Reshaping a minibinder against a halobacterial DUF4242 protein

The starting design was a 68-residue helical minibinder, lying against a helix and neighbouring strands of its target, a DUF4242 domain-containing protein from Halobacteria.

Target sequence: MSDQVHEQELEDFLILRDLDETITETELEAAGEQSGEALATLRDEGVDIRWVESEVLTTEDGDVTGTFCHYRAESEAAIREHADRAGLPATRIDRRGEPLEGE

Starting binder sequence: SRRRRRARLLTARFNRRIARYRRRGLSERKVRALQAVFQEKLDEALRTGAPHPELSIIFLMGQAMAPQ

Predicted complex (target, then binder):
Amino acid sequence: MSDQVHEQELEDFLILRDLDETITETELEAAGEQSGEALATLRDEGVDIRWVESEVLTTEDGDVTGTFCHYRAESEAAIREHADRAGLPATRIDRRGEPLEGE
Amino acid sequence: SRRRRRARLLTARFNRRIARYRRRGLSERKVRALQAVFQEKLDEALRTGAPHPELSIIFLMGQAMAPQ
């Protein structure tokens, strides 16, 4: 007899992380490390959260002001918990809808 | 050209960071993945004129250090 496997449906989220101040490349690198550690920890705890893509936001002069991130996660709560553990802002969280294709 | 010189400078900076991460234990599988992403981002920036392709790579390299 086959066993029924519990599957969690992942939702796609877009997260704006607006920093109060610009950060250096060293601080950006550290933010990446903190994000990755939080992802690994949450996955070890059974939370299904997956990073897809991130873009860095800058001023005209190239100073880093934030990120715009795409994650797949079991819930918005998972996105907020990741942000809290990583010490990163989750200024705005939206569910990702259908892409507007440019092709 | 200026664009080619910038590409060489960005690649040198990337390679120095990769070397540092290898010493900290970054696996060769992750190194190869980062090299592929770096090349993709660099090629895109050269094609489109994007001003700061290295910034996303800096974030991604930090993120890749997380344990598996």

Every structure and outcome described here came from computation, and none was measured.

The binder's first helix faced an acidic strip, where Arg13, Arg17 and Arg24 formed salt bridges among the target's Glu25, Glu29 and Glu33. Its third helix laid Leu55, Ile58, Phe59, Leu60 and Gln63 across a largely nonpolar surface around the target's Leu28, Gly32, Trp51 and Val56. Each candidate was made from the best design so far, the template, and compared with it. All swaps were in the binder.

The first swap, p.Arg24Tyr, appeared to impair predicted binding. Arg24 had paired with the target's Glu33, and the candidate could not be placed with confidence. Tyrosine has no positive charge to offer a glutamate, which may explain the loss.

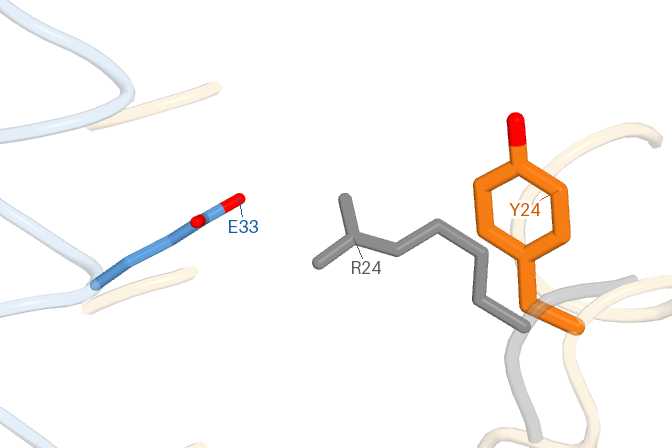
The p.Arg24Tyr variant laid onto the template's pose near target Glu33, with the old side chain gray, the new one orange and target residues blue. The close-ups each come from a single predicted structure, whose polar contacts are dashed; only those that persist from model to model count as bonds in the text.

The p.Gln63Met candidate was compared with the template, and its predicted binding was judged better. This third-helix position lost a hydrogen bond to the target's Ser35 but kept its backbone hydrogen bond to Gly32 and its packing against Gly32 and Trp51. A flexible, nonpolar side chain probably suited the tryptophan better than an amide did. This became the template.

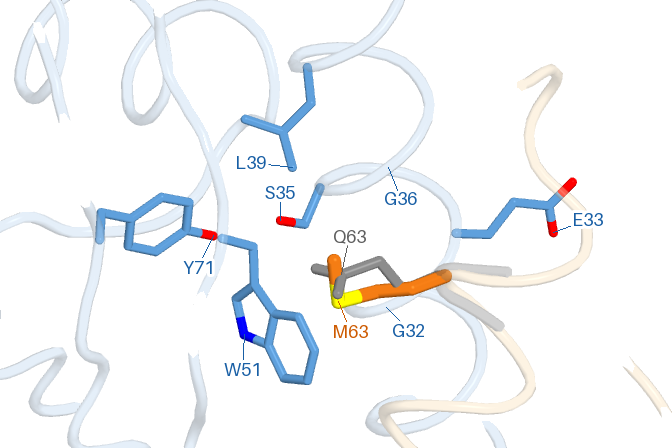
The p.Gln63Met swap beside target Gly32, Ser35 and Trp51.

The model said that p.Leu55Glu greatly weakened the interface. Leu55 had nestled against the target's Leu28, Val56 and Val64, and with glutamate no reliable arrangement emerged. Burying a charge among those greasy side chains would probably be costly.

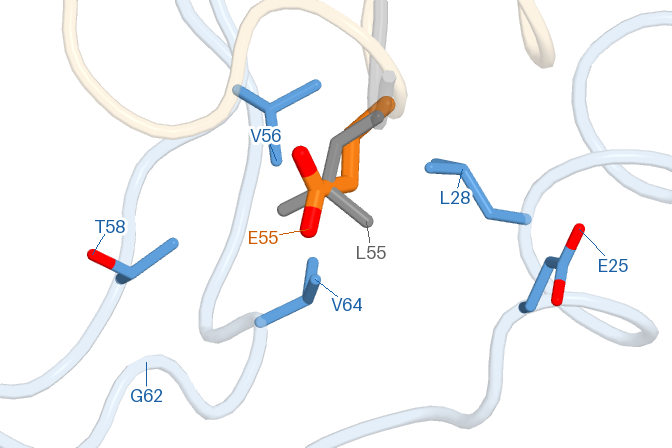
The p.Leu55Glu swap near target Leu28, Val56 and Val64.

With p.Arg23Lys, the predicted interaction was essentially undisturbed. Neither side chain made a lasting contact with the target from this first-helix position, and the charge was conserved. The template kept its arginine.

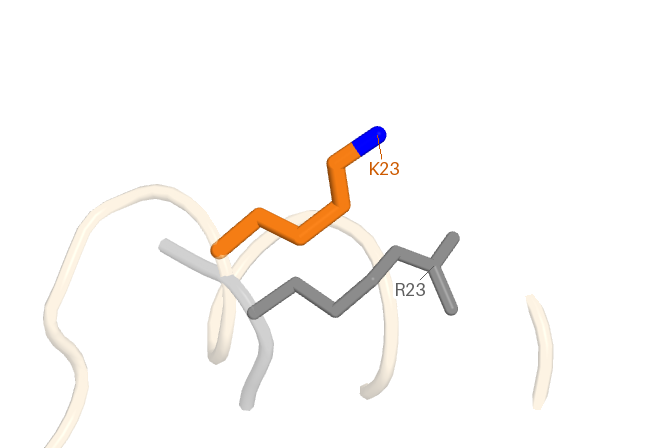
The p.Arg23Lys swap, with no target residue close enough to draw.

The candidate carrying p.Gly62Leu and p.Met63Tyr was predicted to bind far less tightly than the template. The binder's Gly62 had skimmed the target's Glu29, Gly32 and Glu33, while Met63 rested on Gly32 and Trp51. The new complex was uncertain. Extra bulk where the helices approached closely may have forced them apart, though neither swap could be singled out.

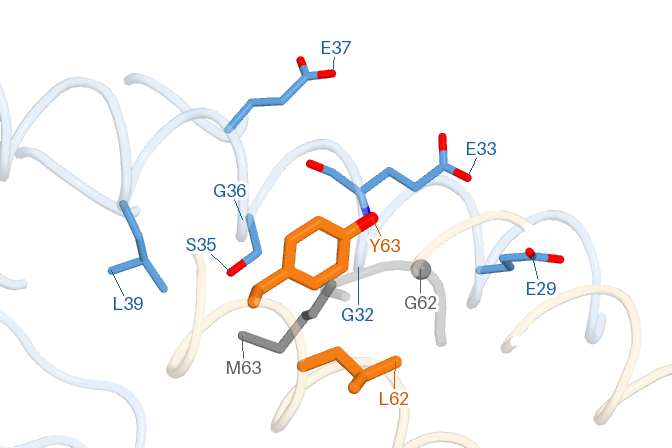
The p.Gly62Leu and p.Met63Tyr swaps along target Glu29, Gly32, Glu33 and Gly36.

Together, p.His52Tyr and p.Leu60Val appeared to impair modelled binding severely. His52, in a binder loop, had touched the target's Gly62, and Leu60 had leaned on the target's Trp51. The candidate found no convincing placement. The shorter valine may have fallen short of the tryptophan, but the loop swap could also have been responsible.

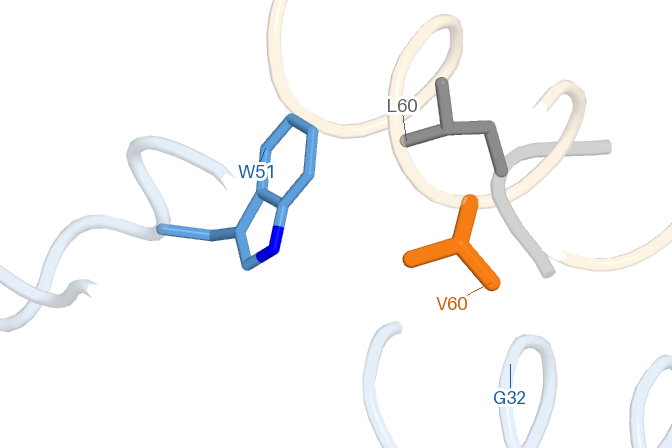
The p.Leu60Val swap, overlaid on the template's pose, with target Gly32 and Trp51.

Set against the template, p.Ile58His was judged worse in predicted binding. Isoleucine had lain against the target's Glu25, Leu28 and Glu29. Histidine kept the first two and added a hydrogen bond to Glu25, but elsewhere the binder's Arg20, Leu55 and Phe59 lost their respective contacts with the target's Glu29, Leu28 and Ser54. The new polar bond apparently did not repay the disturbance around it.

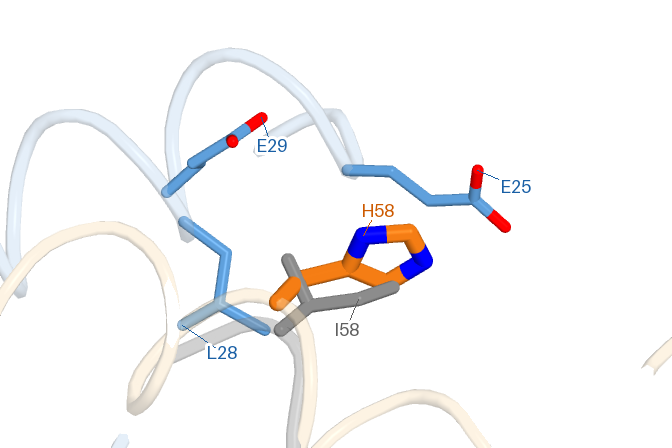
The p.Ile58His swap against target Glu25, Leu28 and Glu29.

According to the model, p.Ala66Gln weakened the interface. Alanine, in the binder's tail, had sat on the target's Gly36, and glutamine reached Glu37 as well. The contacts did not explain the decline.

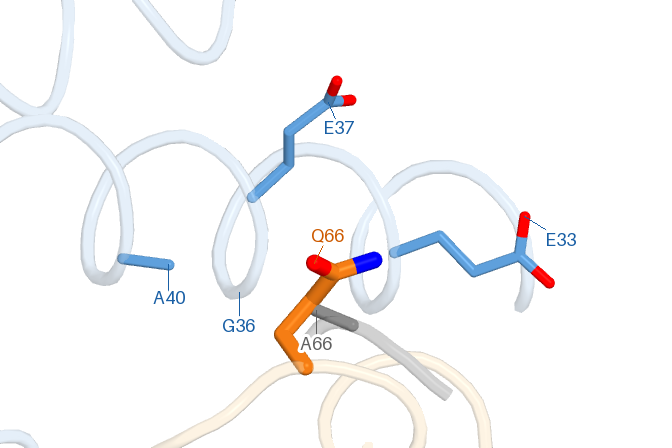
The p.Ala66Gln swap near target Gly36 and Glu37.

Owing to p.Phe59Thr and p.Gln68His, the computed interaction was badly undermined. Phe59 had covered the target's Leu28, Ala31, Gly32 and Ser54, whereas the terminal Gln68 only grazed Ala40 and Arg43. No dependable complex resulted. Losing the broad aromatic ring seemed the likelier cause, although the swaps were not tested separately.

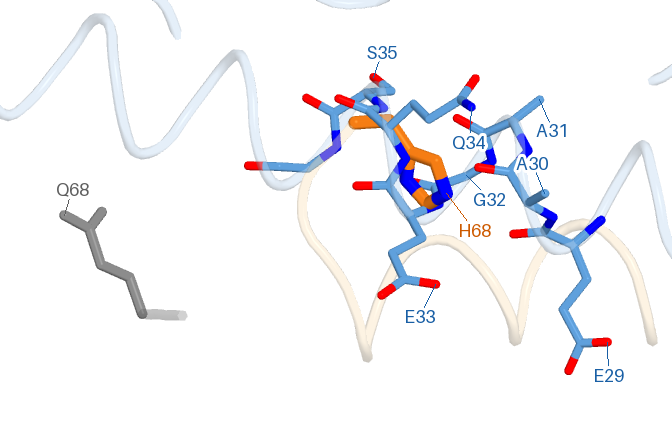
The p.Gln68His swap, overlaid on the template's pose, with target residues Glu29 through Gly36.

The p.Leu55Val candidate was expected to bind less tightly than the template. Valine still met the target's Val56 but no longer reached Leu28 or Val64. The binder's Gly62 gained a backbone hydrogen bond to target Glu33, and its Glu54 escaped a like-charge approach to target Glu25, but Arg20 lost its salt bridge to target Glu29. Valine branches close to the backbone and suits helices less well than leucine, so it may have altered how this one sat.

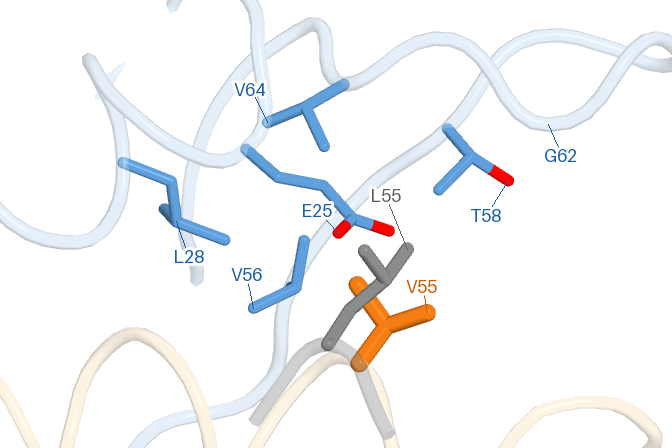
The p.Leu55Val swap near target Leu28, Val56 and Val64.

The combination of p.Phe59Arg, p.Gly62Ala and p.Met63Arg appeared to impair predicted binding drastically. Phe59 and Met63 had covered the target from Leu28 across to Trp51, with the binder's Gly62 close to the target helix. The candidate's position was left unresolved, plausibly because charged arginines were a poor match for that nonpolar patch.

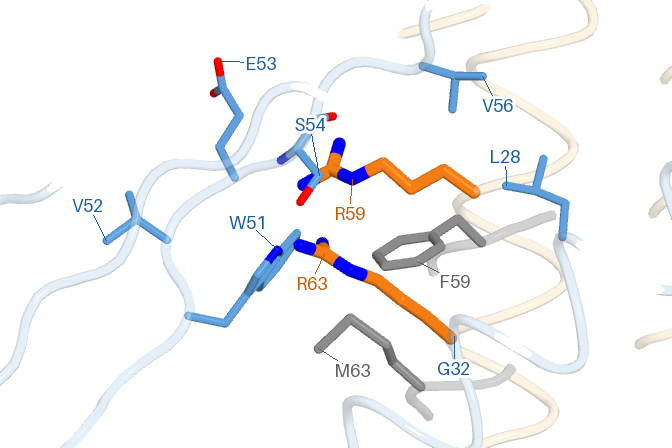
The p.Phe59Arg and p.Met63Arg swaps, overlaid on the template's pose, with target Leu28, Gly32, Trp51 and Ser54.

A candidate with p.Arg8Ala, p.His52Phe and p.Leu55Gly was weighed against the template, and its modelled binding was judged better. Position 8 had no stable contact before or after, Phe52 gave up histidine's contact with the target's Gly62, and Gly55 merely brushed the target's Leu28 and Val56. The binder's Arg13 also lost its salt bridge to target Glu25. These losses did not explain the gain, but they showed that leucine at 55 was dispensable in this setting. All three swaps entered the template.

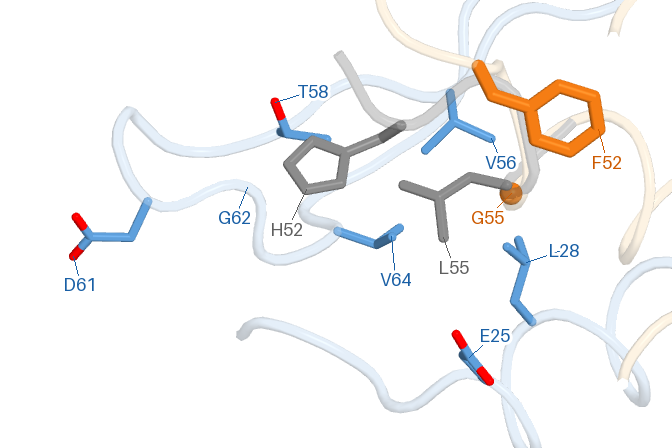
The p.Leu55Gly and p.His52Phe swaps near target Leu28, Val56, Gly62 and Val64.

The model indicated that p.Met63Arg sharply weakened the interface. Methionine had packed against the target's Gly32 and Trp51, and with arginine there was no trustworthy fit. Made alone, this swap suggested that the site tolerated a positive charge poorly.

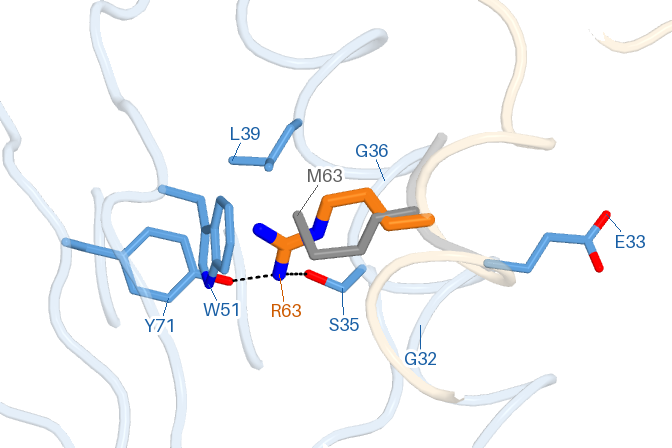
The p.Met63Arg swap beside target Gly32, Ser35 and Trp51.

With p.Tyr21Lys and p.Phe59Leu, the predicted interaction was heavily undermined. Tyr21, on the first helix, had hydrogen-bonded to the target's Glu29 and Glu33, and Phe59 had spread over Leu28, Ala31, Gly32 and Ser54. The candidate could not be reliably positioned. Leucine may have been a poor substitute for a flat ring, though the lysine could have contributed.

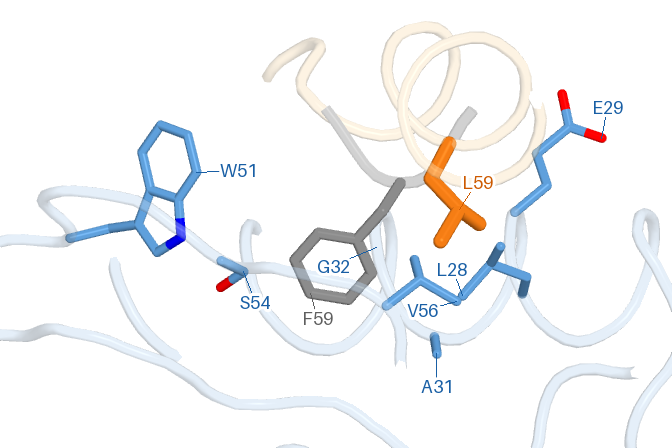
The p.Phe59Leu swap, overlaid on the template's pose, with target Leu28, Ala31, Gly32 and Ser54.

The p.Tyr21Leu candidate was predicted to bind more tightly than the template. Leucine gave up the hydrogen bonds to the target's Glu29 and Glu33 and scarcely reached Glu29, while the binder's Met65 gained packing against Glu33. Those bonds may have been worth little in competition with water, and the smaller residue perhaps let the binder settle differently. The swap was carried forward.

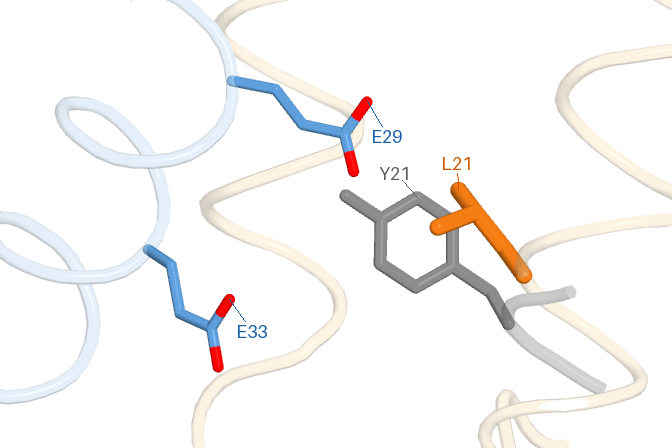
The p.Tyr21Leu swap facing target Glu29 and Glu33.

Combining p.Phe59Tyr, p.Gly62Asp and p.Pro67Ser appeared to impair computed binding greatly. In the template, Phe59 covered its usual patch, the binder's Gly62 made a backbone hydrogen bond to target Glu33, and Pro67 lightly touched target Glu37 and Ala40. The candidate had no clear placement. Aspartate was a plausible culprit, since it brought bulk and negative charge up to an acidic helix.

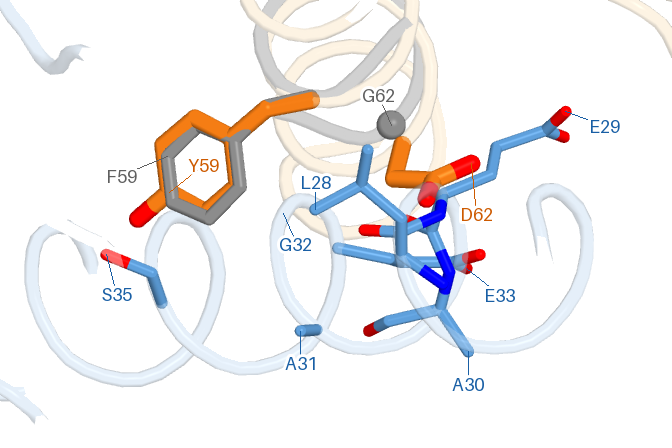
The p.Phe59Tyr and p.Gly62Asp swaps, overlaid on the template's pose, with target Leu28, Glu29, Gly32 and Glu33.

When p.Ser56Glu and p.Phe59Tyr were assessed together against the template, predicted binding was judged better. Tyr59 kept all of phenylalanine's contacts and also reached the target's Thr67. Glu56, on the same helix, lost serine's hydrogen bond to the backbone of target Ser54 and only grazed Ser54 and Val56, while Met63 lost its backbone bond to target Gly32. The longer aromatic side chain may have helped, though the credit belonged to the pair, and both were kept. The result also suggested that tyrosine alone had not sunk the previous candidate.

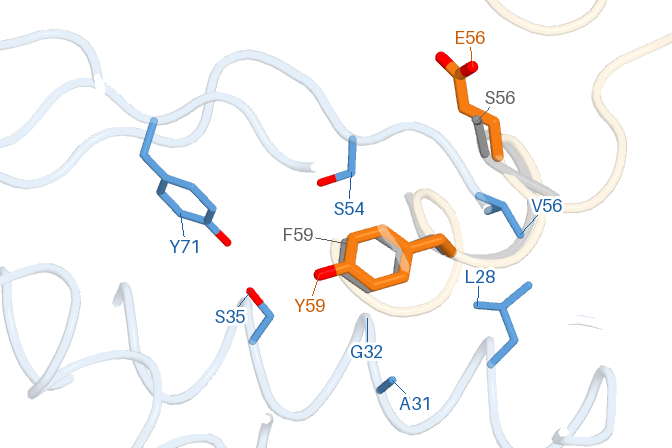
The p.Phe59Tyr and p.Ser56Glu swaps near target Leu28, Ala31, Gly32, Ser54 and Val56.

That candidate was the best overall, with a confidently modelled interface and predicted binding far better than the start. It carried p.Arg8Ala, p.Tyr21Leu, p.His52Phe, p.Leu55Gly, p.Ser56Glu, p.Phe59Tyr and p.Gln63Met.

Final binder sequence: SRRRRRAALLTARFNRRIARLRRRGLSERKVRALQAVFQEKLDEALRTGAPFPEGEIIYLMGMAMAPQ

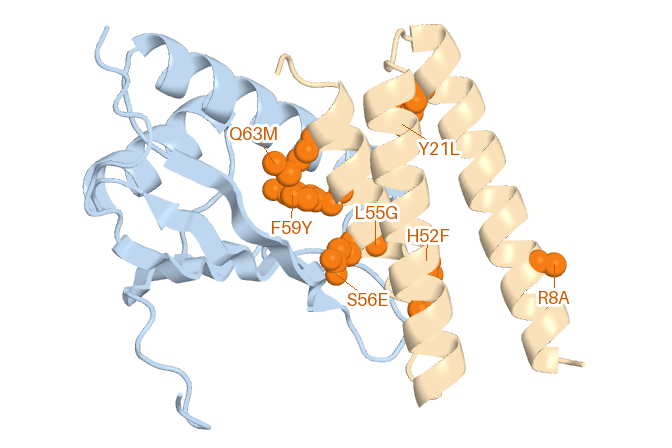
The whole final complex, with the target pale blue, the binder pale orange and side chains that differ from the start as orange spheres.

The predictions favored a binder whose third helix covered the target's Leu28, Gly32 and Trp51 with mostly nonpolar side chains: isoleucine at 58, an aromatic ring at 59, leucine at 60 and methionine at 63. Glycine at binder position 62 and alanine at 66 kept things small next to the target helix. Alongside, the binder's Arg17, Arg20 and Arg24 met the target's Glu25, Glu29 and Glu33, while position 21 did better with leucine than with a hydrogen-bonding tyrosine. The preferences at 59, 60 and 62 were less certain, because they rested on combined swaps.

The predictions disfavored burying charge in the nonpolar patch, as with glutamate at 55 or arginine at 63, and trading the arginine at 24 for tyrosine. Histidine at 58, glutamine at 66 and valine at 55 also did worse, although glycine at 55 was accepted alongside other swaps. Every candidate that removed the ring at 59 or added a side chain at 62 was predicted to bind far less well.